The surface this nanobody covers belongs to a bacterial family 1 glycosyl transferase, and it takes in a helical face, neighboring strands and a loop bearing charged side chains. All structures and outcomes here are computed, with nothing measured at the bench.

Target sequence: MKKIALIGNYPPRKCGIATFTHDLNEGLKAAGVLMVVIAINDGIARYDYPDDVGLQIEQNEIASYINAAYYLNTNEFDAIILQHEFGIFGGPDGQHVIQLLRRLRIPVITTFHTILDDPSDSTAKKFF

Starting nanobody: QVQLVESGGGLVQAGGSLRLSCAASGFTFSRTMMHWYRQAPGKEREWVAAISPSGGNTHYADSVKGRFTISRDNAKNTVYLQMNSLKPEDTAVYYCNVLARPSGRVYEQYWGQGTQVTVSS

The two are predicted to dock like this:
Amino acid sequence: MKKIALIGNYPPRKCGIATFTHDLNEGLKAAGVLMVVIAINDGIARYDYPDDVGLQIEQNEIASYINAAYYLNTNEFDAIILQHEFGIFGGPDGQHVIQLLRRLRIPVITTFHTILDDPSDSTAKKFF
Amino acid sequence: QVQLVESGGGLVQAGGSLRLSCAASGFTFSRTMMHWYRQAPGKEREWVAAISPSGGNTHYADSVKGRFTISRDNAKNTVYLQMNSLKPEDTAVYYCNVLARPSGRVYEQYWGQGTQVTVSS
Repeated sequence: MKKIALIGNYPPRKCGIATFTHDLNEGLKAAGVLMVVIAINDGIARYDYPDDVGLQIEQNEIASYINAAYYLNTNEFDAIILQHEFGIFGGPDGQHVIQLLRRLRIPVITTFHTILDDPSDSTAKKFF
Repeated sequence: QVQLVESGGGLVQAGGSLRLSCAASGFTFSRTMMHWYRQAPGKEREWVAAISPSGGNTHYADSVKGRFTISRDNAKNTVYLQMNSLKPEDTAVYYCNVLARPSGRVYEQYWGQGTQVTVSS
């Protein structure tokens, strides 16, 4: 069984990336992948995450990225999926994520996002 | 309750050395990564160093690399910062820091009260 970590914004945090990350996690679990979510916190609210979230990164705290690298390297993950969007990682020009990436010793698959609206949403631009 | 208590700060001449200690309680210290930060007057808090739970992996800010050494003693629940070749720009309050989850699955950030280091020229 493959074990994959999924890094990104996640519900109940509300944004298009969180919805995408949730749907991807559900799809991979349905395919038989052992999944752990690494949720990104914006520092504004405390989120009551579901059990899928095994670790949280504080967007603006470099220590949390270093901690995440240690966690990922020592918990037998086969790969990491990084949900990348402008502005979701902290530090100058989003540079804190580099402290994570330079320390990782396992394969990283990076997804560059376009924000996707719910296809059923009549008040926003829809993508299907 | 998570508690972090720093000690070992003081006044030292440039080129000198100090060893800081941080006594920790209220979480499983031996399974937790530990950090040092510092804050100089009028500046934002700056990350300094990190050490893995076993002590086998250490990380340093570029400004202190080669001069500072982080270590830990898991039997004493204590993390250390050995500071050598001190410079006036190292003058700051030094803080121990942990991301821990003492009562749940959510990691939270905890800080000590800090210890003052003053490096005179």

Numbering runs sequentially along each chain, without an antibody numbering scheme. At the start, the binder's CDR1, CDR2 and framework residues Y37 and W47 cover the target's helical face, from I62 to Y70. CDR3 reaches toward the target's strand residue L55 and the loop around R46 and D48. Each variant is built on the working design, the best so far, and compared with it.

What happens with H35L in CDR1 and S52Q and H59Y in CDR2? Predicted binding is much weaker. Originally, H35 rests against the target's A63 and I66 and hydrogen-bonds to N67, S52 touches target Y70, and H59 hydrogen-bonds to target R103. Leucine cannot donate or accept a side-chain hydrogen bond, and the other replacements add bulk. Either could matter, but the variant has no reliable modelled placement to inspect.

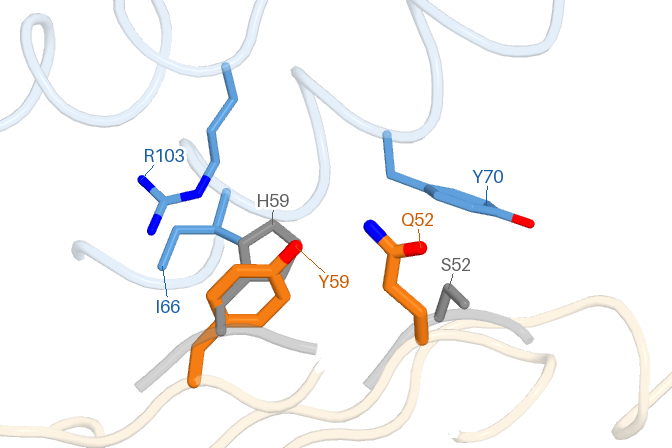
H59Y and S52Q beside target I66, Y70 and R103, with old side chains gray, new ones orange and target residues blue. Here and below, any dashes link polar atoms that lie close in one sampled model; the text follows the consensus of the predictions, so the two can differ.

How does H35F fare alongside N57K in CDR2 and R105S in CDR3? The predicted effect is negative, and the binder's position is uncertain. Phenylalanine keeps a ring but lacks histidine's polar nitrogens. Serine gives up the charge with which R105 forms salt bridges to the target's D48 and D51. Since N57 only grazes target Y70, those losses seem the likelier causes.

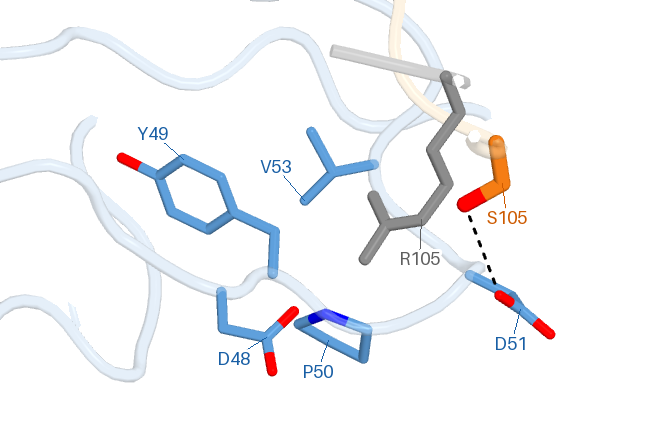
R105S beside the target stretch from D48 to D51.

And if H35L comes with R105G and Y107H in CDR3? The calculation strongly disfavors it and finds no dependable pose. The side chains that bond to the target's N67 and acidic loop are again removed together, so their contributions cannot be separated. The ring lying against target L55 also shrinks.

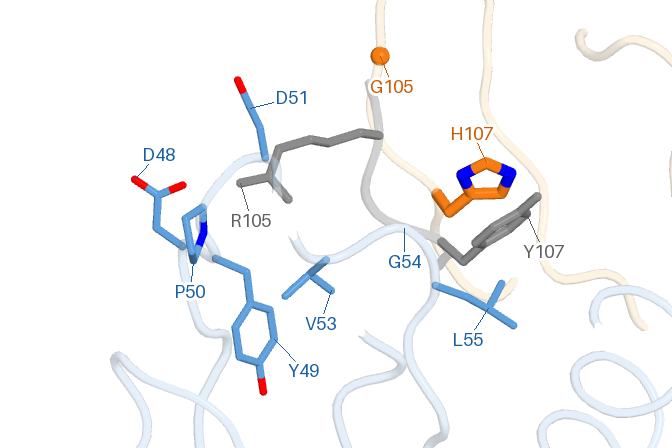
Y107H and R105G near target D48, D51 and L55, with the variant laid onto the earlier design's pose.

What about P53I in CDR2 with Q109D in CDR3? The pair is predicted to impair binding severely. P53 ordinarily sits against the target's Y70, and Q109 against its E61. Losing proline may loosen CDR2, while aspartate could repel that glutamate, but without a trustworthy pose both remain conjectures.

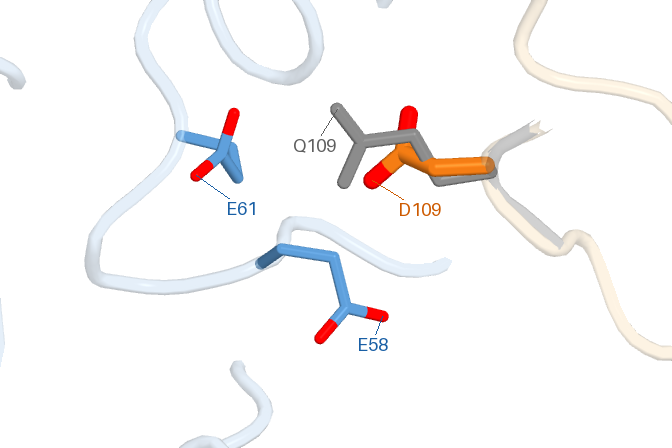
Q109D near target E58 and E61, with the variant laid onto the earlier design's pose.

What do Y107L and Q109G do to CDR3? Predicted binding is stronger, and this becomes the working design. Where the tyrosine lay against target L55, leucine meets Q56. Glycine gives up the contact with target E61, while the binder's V106 gains one with R46. Smaller side chains may let the loop settle more comfortably, though neither mutation can take the credit alone.

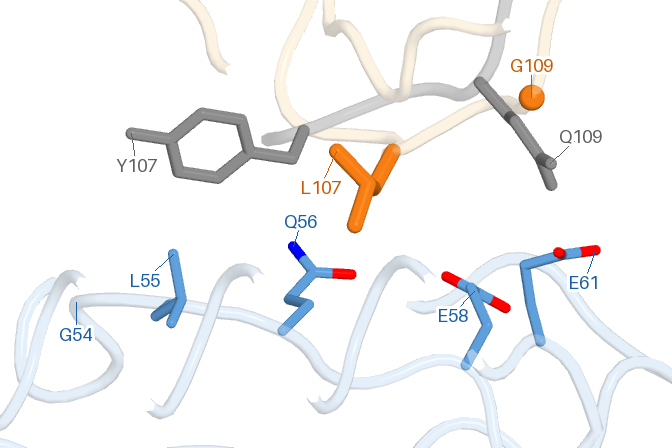
Y107L and Q109G beside target L55, Q56, E58 and E61.

Where do S52G, R105V and L107E lead? This variant underperforms badly in silico and has no convincing placement. Glycine removes the side chain touching target Y70, and valine cannot form R105's salt bridges. Glutamate replaces the leucine against target Q56, near the acidic E58. Making CDR3 more negative beside an acidic surface is a plausible cause.

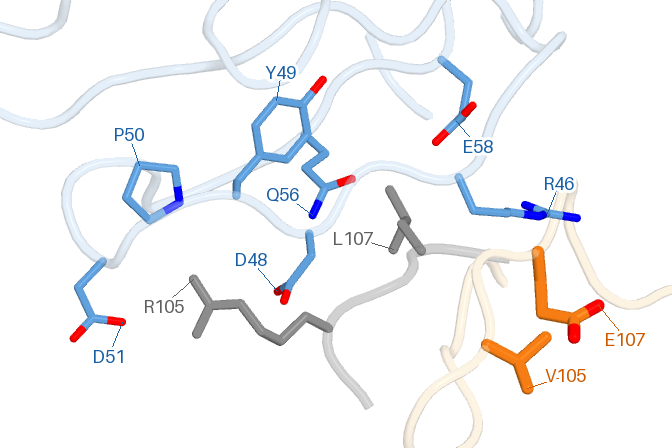
R105V and L107E near target D48, D51, Q56 and E58, with the variant laid onto the earlier design's pose.

What follows from R31I in CDR1, N57F in CDR2 and L99W in CDR3? Predicted binding is about the same, so the working design stays. Position 31 makes no lasting contact with either side chain. F57 now rests on target Y70, and W99 trades leucine's contacts with target A63 and S64 for E58 and E61. Added aromatic surface brings no net gain here, although opposing effects could be cancelling.

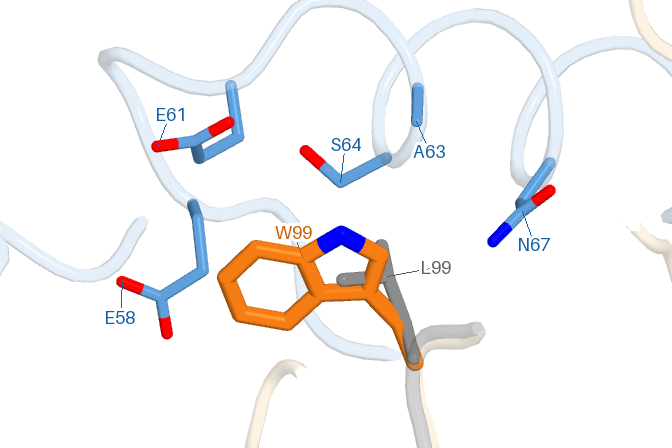
L99W among target E58, E61, A63 and S64.

How do P53T and L107M compare? Their predicted effect is strongly negative, with no reliable pose. Threonine replaces the rigid ring against target Y70, and methionine puts a more flexible chain where leucine meets Q56. The contacts do not explain so large a loss, though both variants lacking P53 so far have fared poorly.

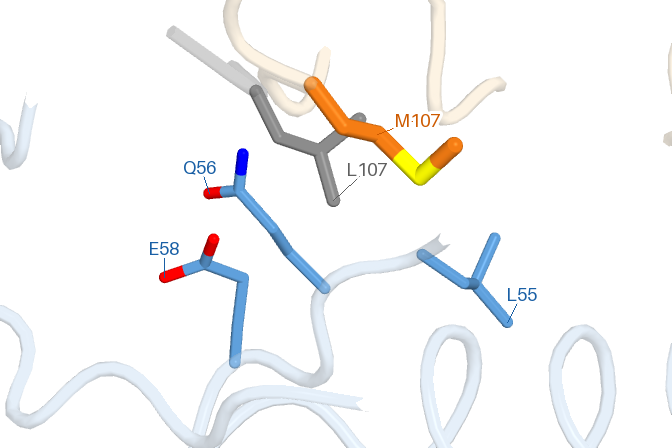
L107M beside target L55, Q56 and E58.

Now what of H59E in CDR2, with L99I and R101Y in CDR3? The combination is predicted to improve binding greatly and becomes the working design. E59 turns histidine's hydrogen bond with target R103 into a salt bridge. R101 had only brushed the target's L55 and Q56, whereas Y101 lies against Q56 and hydrogen-bonds to its backbone. I99 keeps the contacts with target A63 and S64. Positions 33 and 59 both lose touch with target I66, but the charge pair and backbone bond plausibly outweigh that.

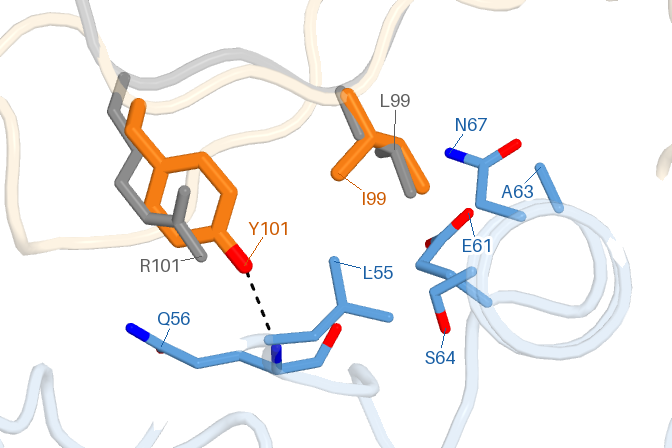
L99I and R101Y near target L55, Q56, A63 and S64.

What comes of P53Y with R105K? The calculation disfavors the pair. Y53 still contacts target Y70, but lacks proline's backbone constraint. Lysine keeps the salt bridge to target D48 and the backbone hydrogen bond to Q56, yet loses the links to D51 and the Y49 backbone. Arginine's broad, charged tip may suit this loop better, though the proline change could equally be responsible.

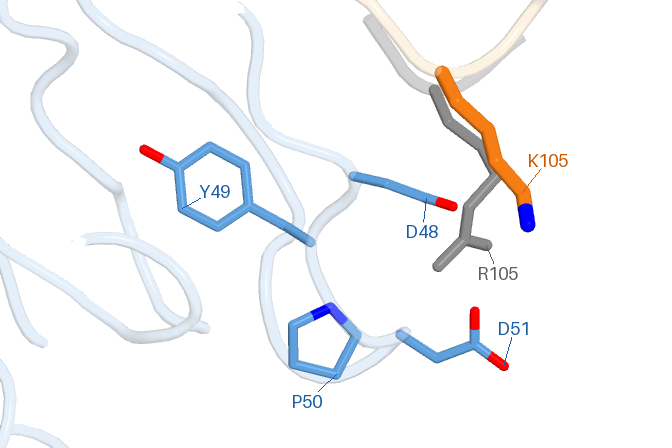
R105K beside target D48, Y49, P50 and D51.

What is the effect of V106Y and G109S in CDR3? It is predicted to be positive, and both mutations join the working design. Valine reached only the target's R46, while tyrosine spreads across R46, Y47 and D48. Serine supplies a hydrogen bond to target E61 where glycine had no steady contact. Either could drive the gain. The binder's R105 loses its salt bridge to D51, so that link appears dispensable.

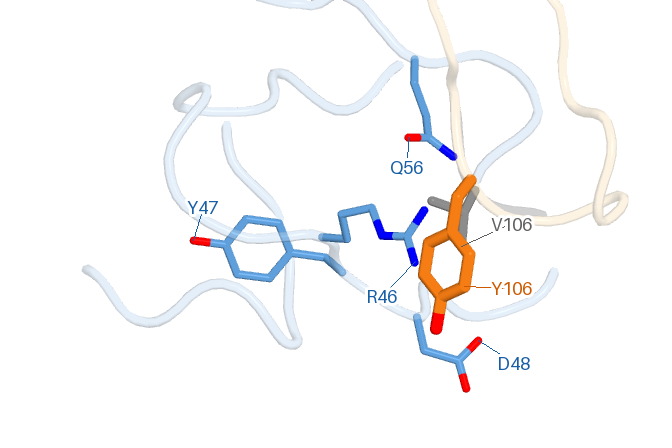
V106Y beside target R46, Y47, D48 and Q56.

What if E59H restores the original histidine and Y101L comes with it? Predicted binding is weaker. H59 regains contact with target I66, but its salt bridge to R103 reverts to a hydrogen bond. L101 scarcely reaches target Q56 and loses the backbone bond, and a new contact between L107 and target E58 does not make up the difference. This supports the value of E59 and Y101 without separating them.

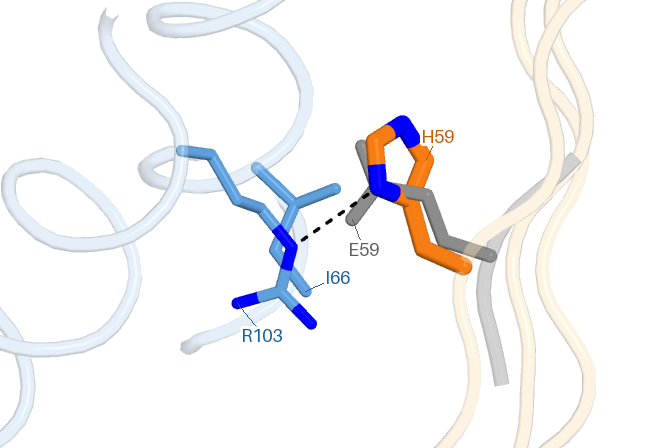
E59H beside target I66 and R103.

How does the design respond to H35M and R105N? It underperforms by a wide margin in silico, with no dependable placement. Methionine is a poor substitute for histidine's hydrogen bond to target N67, and asparagine is short and uncharged where arginine pairs with D48. Every variant replacing H35 has lost a reliable pose, though always alongside other mutations.

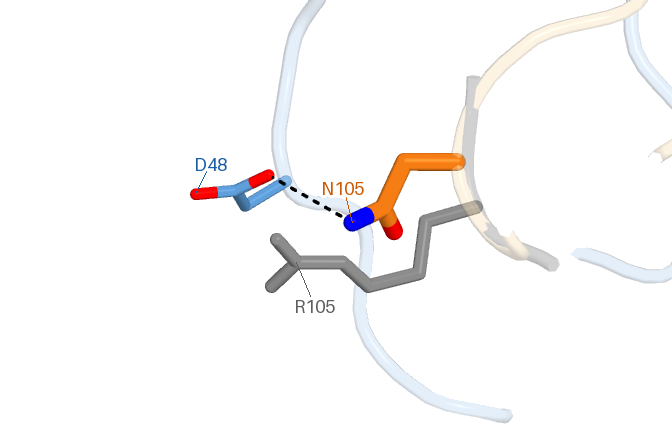
R105N beside target D48.

What do A50L and S52T bring to CDR2? They are predicted to impair binding. A50 hardly reaches target I66, whereas leucine contacts both I66 and Y70. T52 keeps serine's contact with Y70, but the binder's P53 loses its own. The added bulk may be pushing the loop out of place, so new contacts need not mean a better fit.

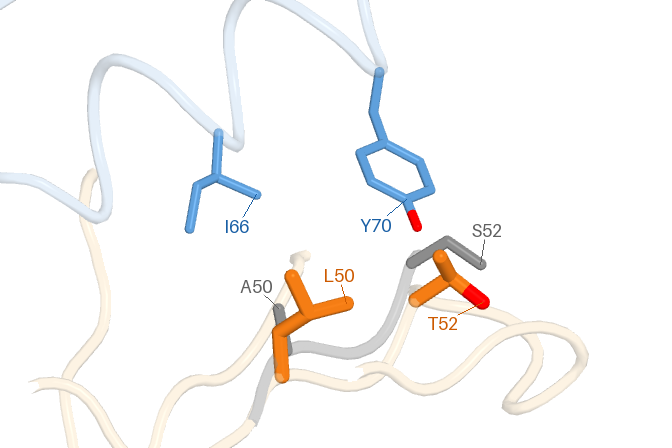
A50L and S52T beside target I66 and Y70.

And S52G with Y106F? The predicted effect is roughly neutral, and neither is carried forward. Glycine loses contact with target Y70, while the binder's N57 moves against it. F106 covers the target's R46, Y47 and D48 just as tyrosine does, suggesting that the ring matters more here than the hydroxyl.

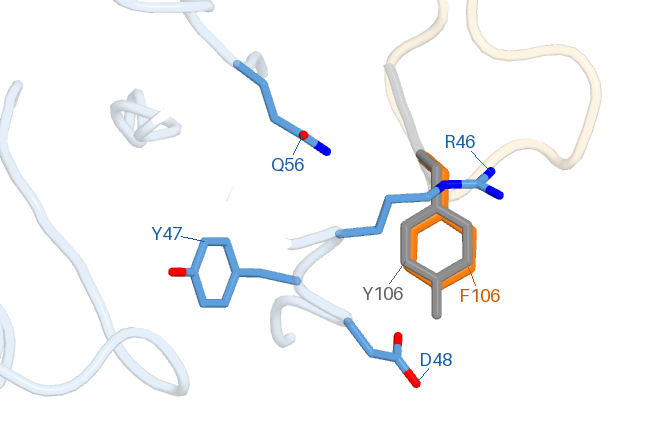
Y106F beside target R46, Y47, D48 and Q56.

How do S52E and Y101F turn out? They are disfavored by the calculation. F101 still lies against target Q56 but loses the hydrogen bond to its backbone, so this hydroxyl may well matter. However, E52, which still touches target Y70, adds charge and bulk that could also account for the loss.

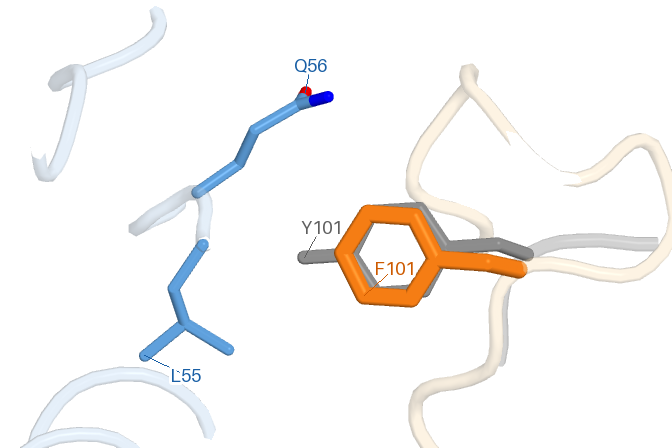
Y101F beside target L55 and Q56.

What about N57D with L107I? Predicted binding is essentially unchanged, and the working design stays. Aspartate, like asparagine, only skims target Y70. Isoleucine keeps the contact with target Q56 and adds E58. Both positions appear to tolerate these substitutions of similar size.

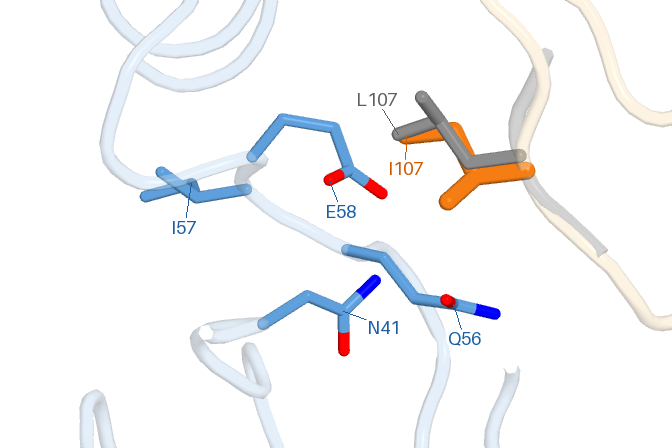
L107I beside target N41, Q56, I57 and E58.

The best design overall carries H59E, L99I, R101Y, V106Y, Y107L and Q109S. Its modelled interface is confident, and its predicted binding is much stronger than at the start.

Final nanobody: QVQLVESGGGLVQAGGSLRLSCAASGFTFSRTMMHWYRQAPGKEREWVAAISPSGGNTEYADSVKGRFTISRDNAKNTVYLQMNSLKPEDTAVYYCNVIAYPSGRYLESYWGQGTQVTVSS

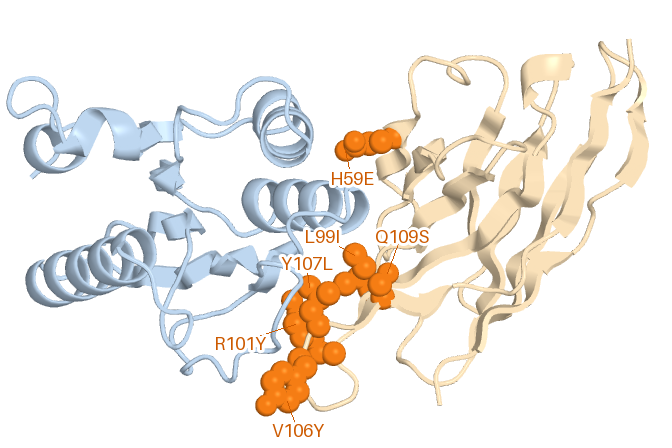
The whole final complex, with the target pale blue, the binder pale orange and side chains that differ from the start as orange spheres.

What, then, does this target want? On its helical face, the predictions favor keeping the binder's H35, which bonds to target N67, and P53 against target Y70, with a small neighbor at 52 and alanine at 50. The binder's M33, Y37 and W47 also line this face but were never varied. An acidic residue at 59 complements target R103, and an aliphatic one at 99 fits over A63 and S64.

In CDR3, they favor tyrosine at 101 for the target's Q56 backbone, arginine at 105 for D48, and an aromatic ring at 106 across R46 to D48. Leucine or isoleucine suits 107, the unvaried E108 pairs with target R46, and serine at 109 can bond to E61. They argue against nonpolar replacements for H35, removing P53 or R105, crowding Y70, and placing acids at 107 or 109. Because the mutations always came in groups, these preferences remain inferences.